Student: A lone tyrosine sits among arginines and leucines at this site on the regulatory protein RecX. How does a 94-residue minibinder fit against it?

The target is MQELTSEQIDIRRAALGLLARREHSCKELLDKIVRRFPGKIDLIKEEVGFLSYEGLQSDARLAEVYVRSRAGQGRGLEKIRAELKNKGVRDKEIKTALLQCGVDWLENLNRISSRRFGNTRPENARERAKRSRFFRQRGFSFDEIATLF

The starting binder is DREAREFLDALEEILEEIIANAAPDSRLGRDAREILELLRRFRRGGGRRRDLREFARRVFRGMSRHFFREAFEILSAASRRRLIRVPYFLSSVQ

Backbone model:
């Protein structure tokens, strides 16, 4: 059995410190740790790989937590999907997290519409377009937004 | 040495939770029981900081590379975060 070098221990500790605060994707860990250990990308990839193999890091768990948290903050499905993809989570794991989250996306849309605009209808086409842009920016689809009007 | 005591208490609680929820004859259950026995022997021996490195090595070897994956399947989210602090602490002792 090969003992870890001091450098390997430091990298592993940095990654574990991040994971102890919240779930992270593999890409998130790589991006953060490379800043603290410049020029060590191959070693960092190896150590993060061991953490993933051991189950201490999981893209699937990150995706589950992220969907629940961001949907609770009023973010729509399309934006959540894009953000997870940018974090390096693969499409299969994103789809699984979205399917298993239990979020009623239309109910969330209605709640946010009521919070932002009350129970009012848009008075004209300009106001309708303004509201549509607001919801699109939060990641709701055109089909979802159409149900409001 | 309050930090070490708090760590050992947390480790004991997590191991007991694992043992309670793992299948009786599972590898996870056996590994958790072995680590718990190491912990209890360490505490009976005074739990001195000078002995902590040897204890950490033995605990680290008892946590197989499948240990965390299997434990995470049966633990709550809060317990998972607490369990991650174990390898973090053990790394600082080595």
């Amino acid at each position: 059995m090969q003992e870890l070098t001091s450098e390997q221990i430091d990298i592993r500790r940095a990654a574990l410190g991040l994971l102890a605060r919240r779930e992270h994707s593999c890409k998130e860990l790589l991006d953060k740790i490379v800043r603290r250990f410049p020029g060590k990308i191959d070693l960092i990839k190896e150590e993060v790989g061991f953490l993933s193999y051991e189950g201490l890091q999981s893209d699937a768990r990150l995706a589950e937590v992220y969907v629940r948290s961001r949907a609770g903050q009023g973010r729509g499905l399309e934006k959540i999907r894009a953000e997870l993809k940018n974090k390096g989570v693969r499409d299969k794991e994103i789809k699984t997290a979205l399917l298993q989250c239990g979020v009623d996306w239309l109910e969330n849309l209605n709640r946010i519409s009521s919070r932002r605009f009350g129970n009012t209808r848009p008075e004209n086409a300009r106001e309708r377009a303004k509201r549509s842009r607001f919801f699109r920016q939060r990641g709701f689809s055109f089909d979802e937004i159409a149900t409001l009007f | 040495d309050r930090e070490a005591r708090e760590f050992l208490d947390a480790l004991e609680e997590i191991l007991e939770e694992i043992i309670a929820n793992a299948a009786p004859d599972s590898r996870l259950g056996r590994d958790a029981r072995e680590i718990l026995e190491l912990l209890r022997r360490f505490r009976r021996g005074g739990g001195r900081r000078r002995d902590l490195r040897e204890f950490a090595r033995r605990v680290f070897r008892g946590m197989s590379r499948h240990f965390f994956r299997e434990a995470f399947e049966i633990l709550s989210a809060a317990s998972r975060r607490r369990l991650i602090r174990v390898p973090y602490f053990l790394s600082s002792v080595q």

Tutor: Binder helix 4 lies by that tyrosine, the target's Tyr53, while helix 5 covers the target helix running from Arg13 to Ala20. All structures and outcomes here are computed predictions, with no assay behind them.

Student: Binder Tyr88 rests on target Arg13, Leu16 and Gly17. What does Y88A do?

Tutor: The variant is predicted to bind far worse, and has no reliable pose. Glycine leaves room for a broad ring, which alanine probably cannot fill.

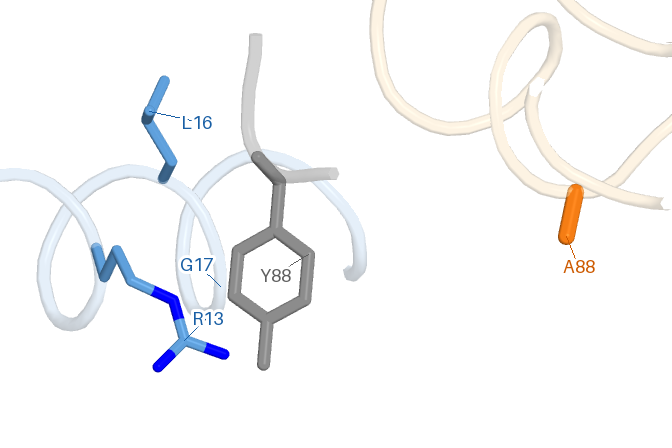
Y88A laid onto the earlier pose by Arg13, Leu16 and Gly17, with the old side chain gray, the new one orange and target residues blue. The close-ups each come from a single predicted structure, whose polar contacts are dashed; a bond that most other predictions lack is treated as absent in the text.

Student: What about F68M/I84N? Binder Phe68 touches target Leu56, and Ile84 touches target Leu19 and Ala20.

Tutor: The predicted effect is strongly negative, with no dependable placement. Polar asparagine may suit that greasy patch poorly, but either replacement could be responsible.

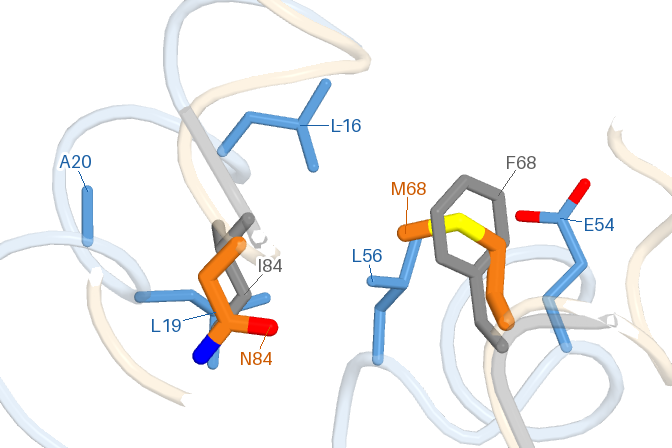
F68M/I84N laid onto the earlier pose, near target Leu19, Ala20 and Leu56.

Student: And F68N alone, replacing the ring against target Leu56?

Tutor: It is expected to be a weaker binder, and its pose is uncertain. Asparagine may compensate poorly for the lost nonpolar contact in this arrangement.

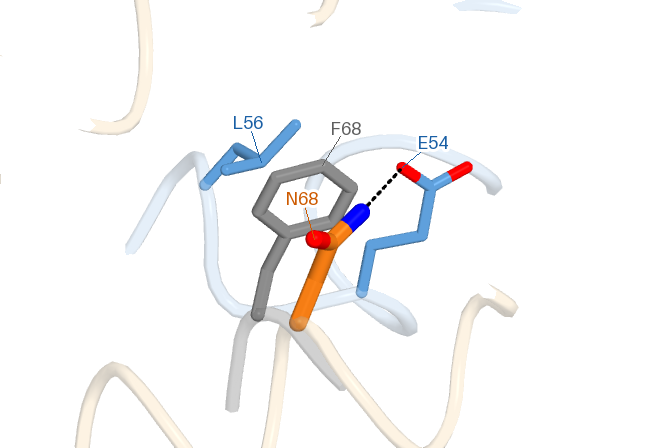
F68N beside target Glu54 and Leu56.

Student: How does I84L fare over target Leu19 and Ala20?

Tutor: It is predicted to bind worse, again without a trustworthy pose. Both side chains are equally large and nonpolar, so isoleucine's branching pattern probably matters.

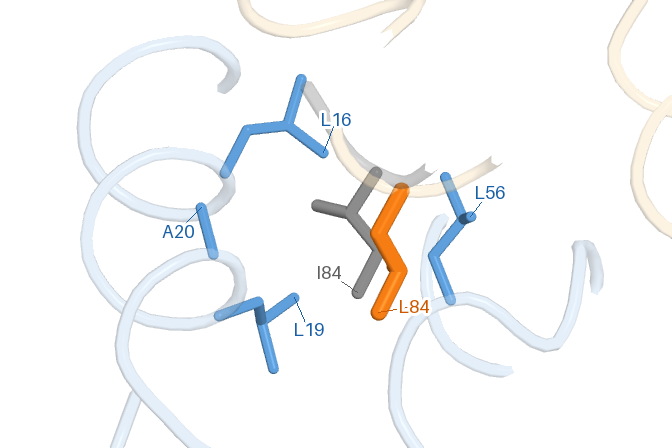
I84L beside target Leu16, Leu19 and Ala20.

Student: What if Y88K replaces the ring on target Arg13, Leu16 and Gly17?

Tutor: The predicted effect is negative, and the pose is unresolved. Like alanine, lysine lacks a flat face, and its charge may also be unwelcome near Arg13.

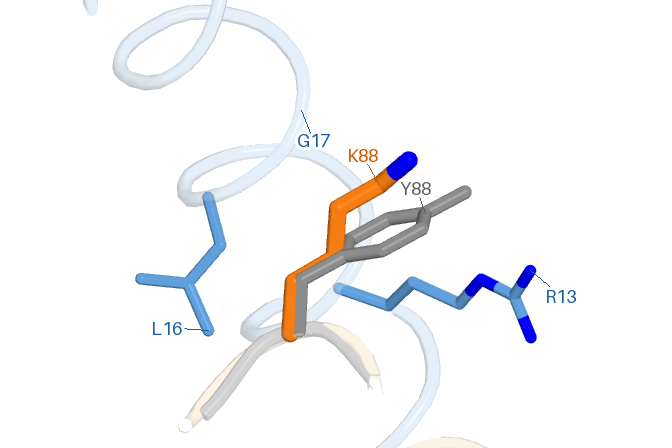
Y88K beside target Arg13, Leu16 and Gly17.

Student: Binder Phe72 lies against target Leu56 and Arg61. What happens with F72T?

Tutor: This is expected to be a much stronger binder, and becomes the running best. Thr72 hydrogen-bonds to the backbone of target Glu54 and nestles against Gly55. Binder Arg65 gains a salt bridge to Glu54, though it also nears the like-charged target Arg12, and binder Arg85 leaves target Ala20. A small polar side chain probably lets helix 4 settle against the exposed backbone.

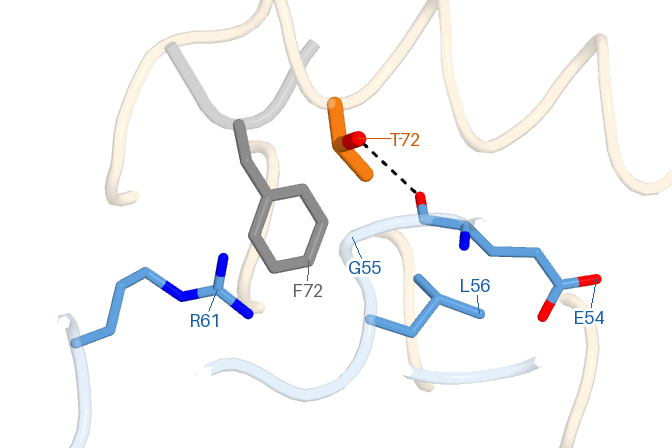
F72T among target Glu54, Gly55, Leu56 and Arg61.

Student: What about R61W/S91Y? The binder's own Arg61 has no consistent contact, and Ser91 touches target Arg13.

Tutor: The pair is predicted to bind worse. Trp61 only grazes target Met1, while Tyr91 reaches target Leu4, Ile9, Arg12, Arg13 and Leu16, hydrogen-bonding to Arg12. Binder Leu83 loses target Leu56. The added contacts do not explain the decline, and neither replacement can be singled out.

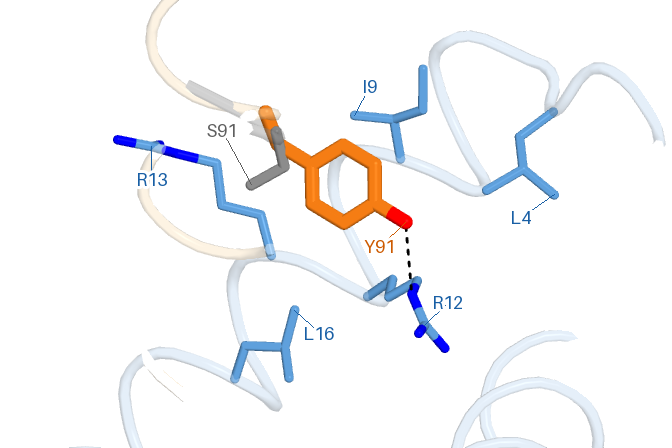
S91Y among target Leu4, Ile9, Arg12, Arg13 and Leu16.

Student: And R65K/R81Y? Binder Arg65 forms salt bridges with target Glu47 and Glu54 and lies on Phe50 and Tyr53. Binder Arg81 touches target Arg22 and hydrogen-bonds to the Arg21 backbone.

Tutor: The predicted effect is strongly negative, and no reliable pose emerges. Both positions lose arginine's reach and hydrogen-bonding pattern, so either could matter.

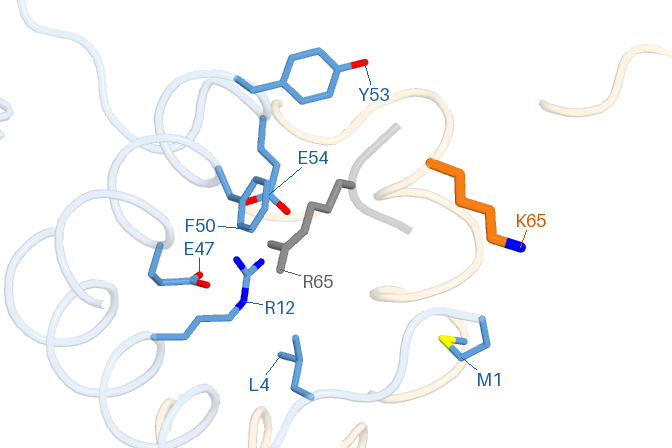
R65K laid onto the earlier pose, near target Glu47, Phe50, Tyr53 and Glu54.

Student: What does R81F do alone, at that contact with target Arg21 and Arg22?

Tutor: It is expected to be a far weaker binder, with uncertain placement. Phenylalanine's ring cannot donate the hydrogen bond to the backbone, which may matter in this design.

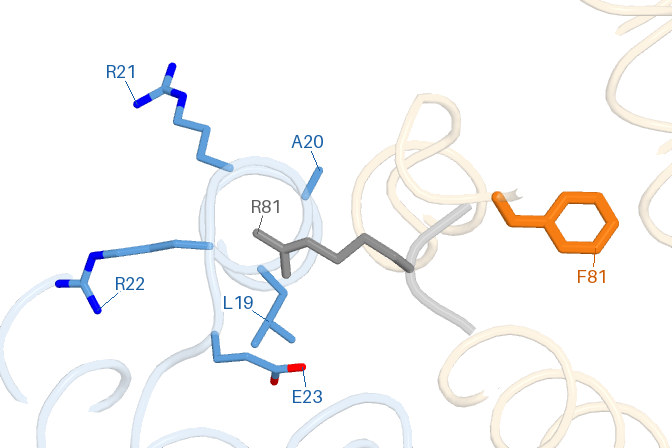
R81F laid onto the earlier pose, near target Arg21 and Arg22.

Student: And R81I, in place of the same arginine?

Tutor: That is also predicted to bind far worse. Ile81 just brushes target Ala20, and binder Leu83 loses target Leu56. A bulky nonpolar group seems a poor match for this charged edge.

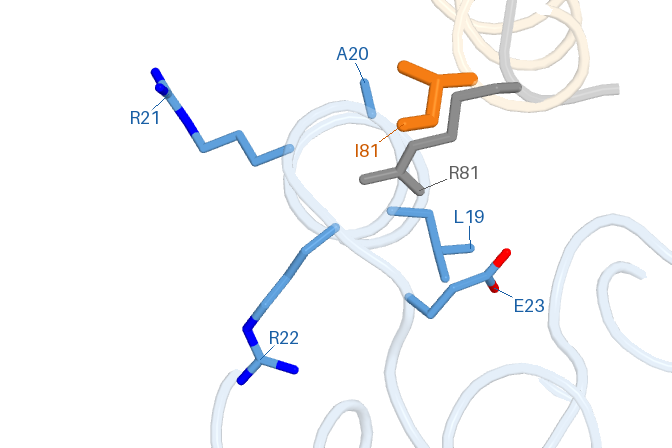
R81I near target Ala20, Arg21 and Arg22.

Student: Binder Phe68 now touches target Glu54 and Leu56. How does F68L fare?

Tutor: The predicted effect is positive, making this the running best. Leu68 keeps only the Glu54 contact. Shedding the ring may ease the fit now that Thr72 is present, though the contacts alone do not show why.

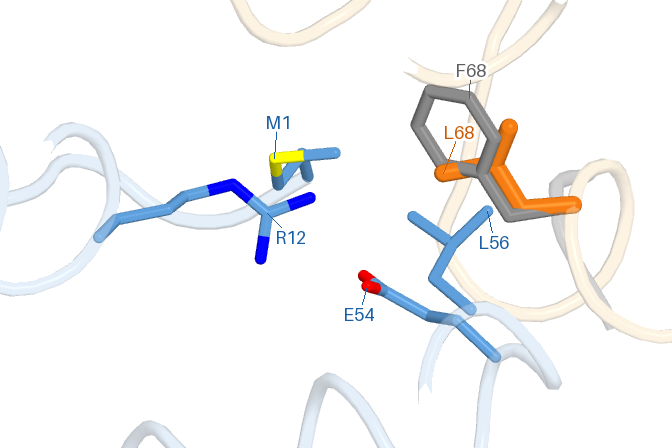
F68L beside target Glu54 and Leu56.

Student: What about P87L/S91T? Binder Pro87 touches target Leu16, and Ser91 touches target Arg13.

Tutor: The pair is predicted to bind better, and both are carried forward. Leu87 spans target Leu16 and Leu56, while Thr91 touches target Arg12 and Arg13, with a backbone hydrogen bond to the latter. Binder Thr72 gains target Leu56, Arg81 gains target Ala20, and Arg80 forms a salt bridge with target Glu23, although binder Arg69 loses a backbone hydrogen bond to Glu54. Removing proline may also steady the helix, but the credit cannot be divided.

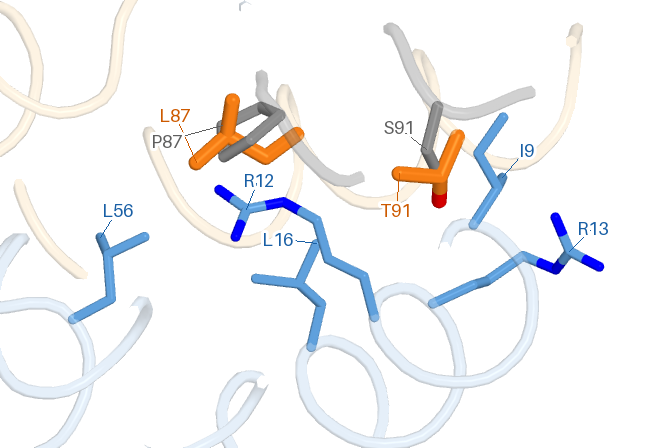
P87L/S91T near target Arg12, Arg13, Leu16 and Leu56.

Student: Binder Ser64, in a loop, skims target Met1. What does S64A do?

Tutor: Predicted binding is about the same, so the running best stays. Ala64 skims Met1 too, and binder Thr91 loses target Arg12. The serine hydroxyl apparently contributes little.

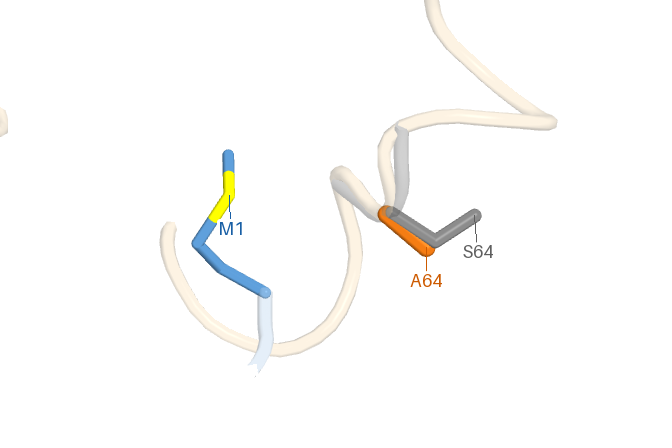
S64A beside target Met1.

Student: And L68A, where binder Leu68 rests on target Glu54?

Tutor: The predicted effect is neutral, and leucine stays. Ala68 still touches Glu54. Binder Arg65 trades its contact with target Tyr53 for a salt bridge to Glu47, Ile84 gains target Leu56, and Arg81 leaves target Ala20. Bulk seems unnecessary here.

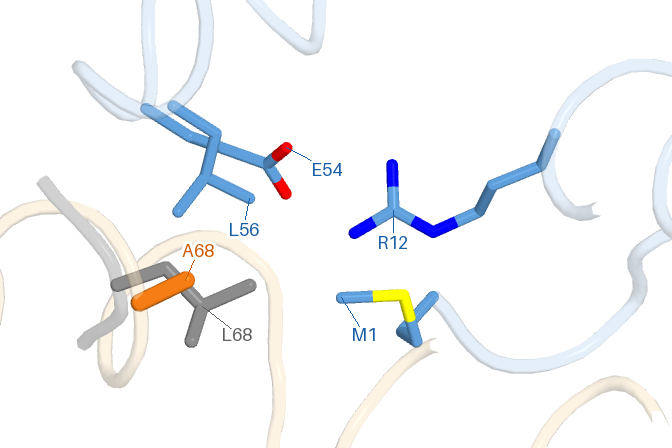
L68A near target Glu54 and Leu56.

Student: How does L68K fare against that same Glu54?

Tutor: It is expected to bind about as well, and is not kept. Lys68 forms a salt bridge with Glu54 but sits near target Arg12, so attraction and repulsion may cancel. Binder Arg65 loses target Met1, and Thr91 loses Arg12.

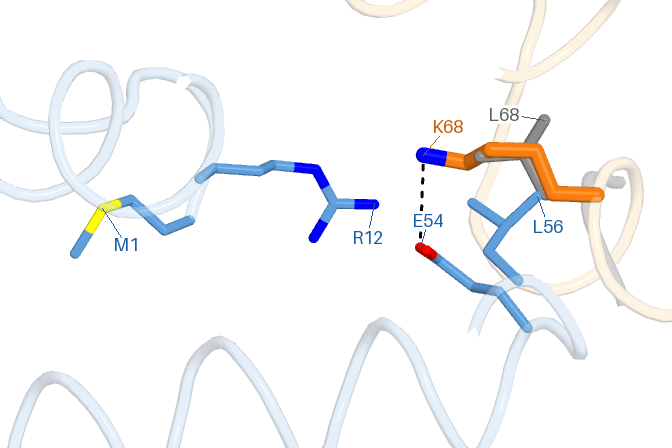
L68K near target Arg12 and Glu54.

Student: Binder Arg81 now touches only target Ala20. What happens with R81A?

Tutor: Predicted binding hardly changes, so arginine remains. Ala81 makes no lasting contact. Arg81 has already lost its hydrogen bond to the target backbone in this design, so the earlier penalties may reflect that bond, or a dislike of bulky nonpolar groups.

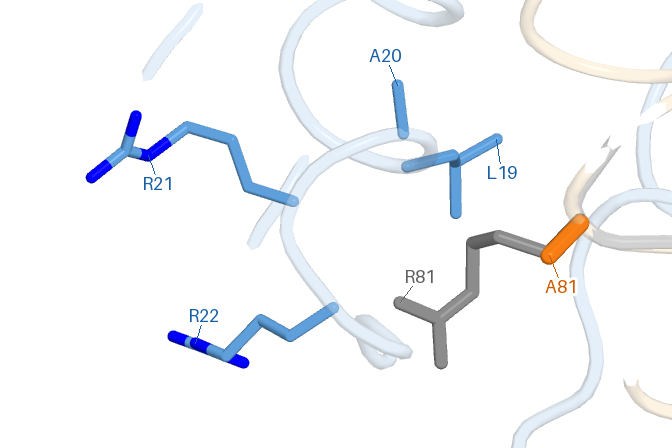
R81A near target Ala20, Arg21 and Arg22.

Student: What about F60Y/R65H? Binder Phe60 lies on target Met1, with a hydrogen bond between their backbones. Binder Arg65 touches target Met1, Phe50 and Tyr53, and pairs with Glu54 near Arg12.

Tutor: The predicted effect is roughly nil, and neither is kept. Tyr60 gives up the backbone bond but reaches target Leu4 and hydrogen-bonds to Arg12. His65 keeps the packing, with a hydrogen bond to Glu54 replacing the salt bridge. Binder Arg81 loses target Ala20, and Thr91 loses Arg12. Gains and losses may balance.

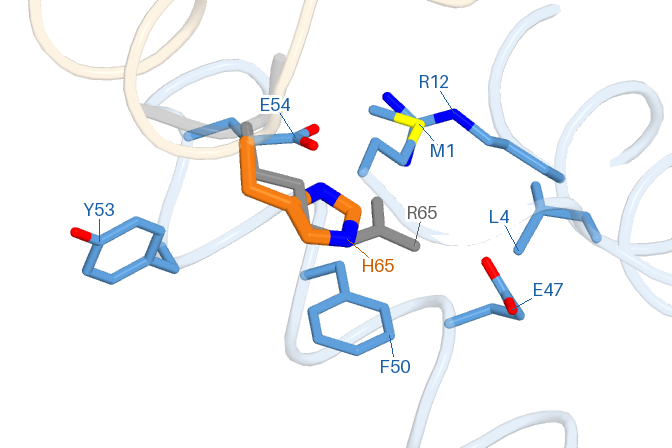
R65H among target Met1, Phe50, Tyr53 and Glu54.

Student: Which design comes out best over all the steps?

Tutor: The one carrying F68L/F72T/P87L/S91T. It is predicted to bind far better than the start, with a confidently modelled interface.

Its sequence is DREAREFLDALEEILEEIIANAAPDSRLGRDAREILELLRRFRRGGGRRRDLREFARRVFRGMSRHFLREATEILSAASRRRLIRVLYFLTSVQ

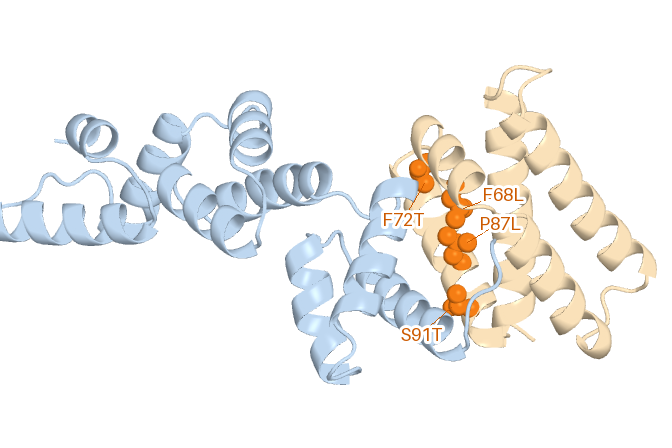
The whole final complex, with the target pale blue, the binder pale orange and side chains that differ from the start as orange spheres.

Student: So what does this target want from a binder?

Tutor: On binder helix 5, the predictions favor tyrosine at 88 over target Gly17, and isoleucine at 84 over target Leu16, Leu19 and Ala20. Leucine at 87 and threonine at 91 are favored as a pair.

On helix 4, they favor small, polar threonine at 72, bonding to the target's Glu54 backbone. Binder Arg65 and Arg69 lie against target Tyr53 and Glu54, though histidine at 65 is tolerated alongside Tyr60. With Thr72 present, leucine, alanine and lysine serve about equally at 68.

They disfavor phenylalanine at 68 or 72, alanine or lysine at 88, and leucine at 84. In the designs where they appear, asparagine at 68 and bulky nonpolar side chains at 81 are also choices to avoid.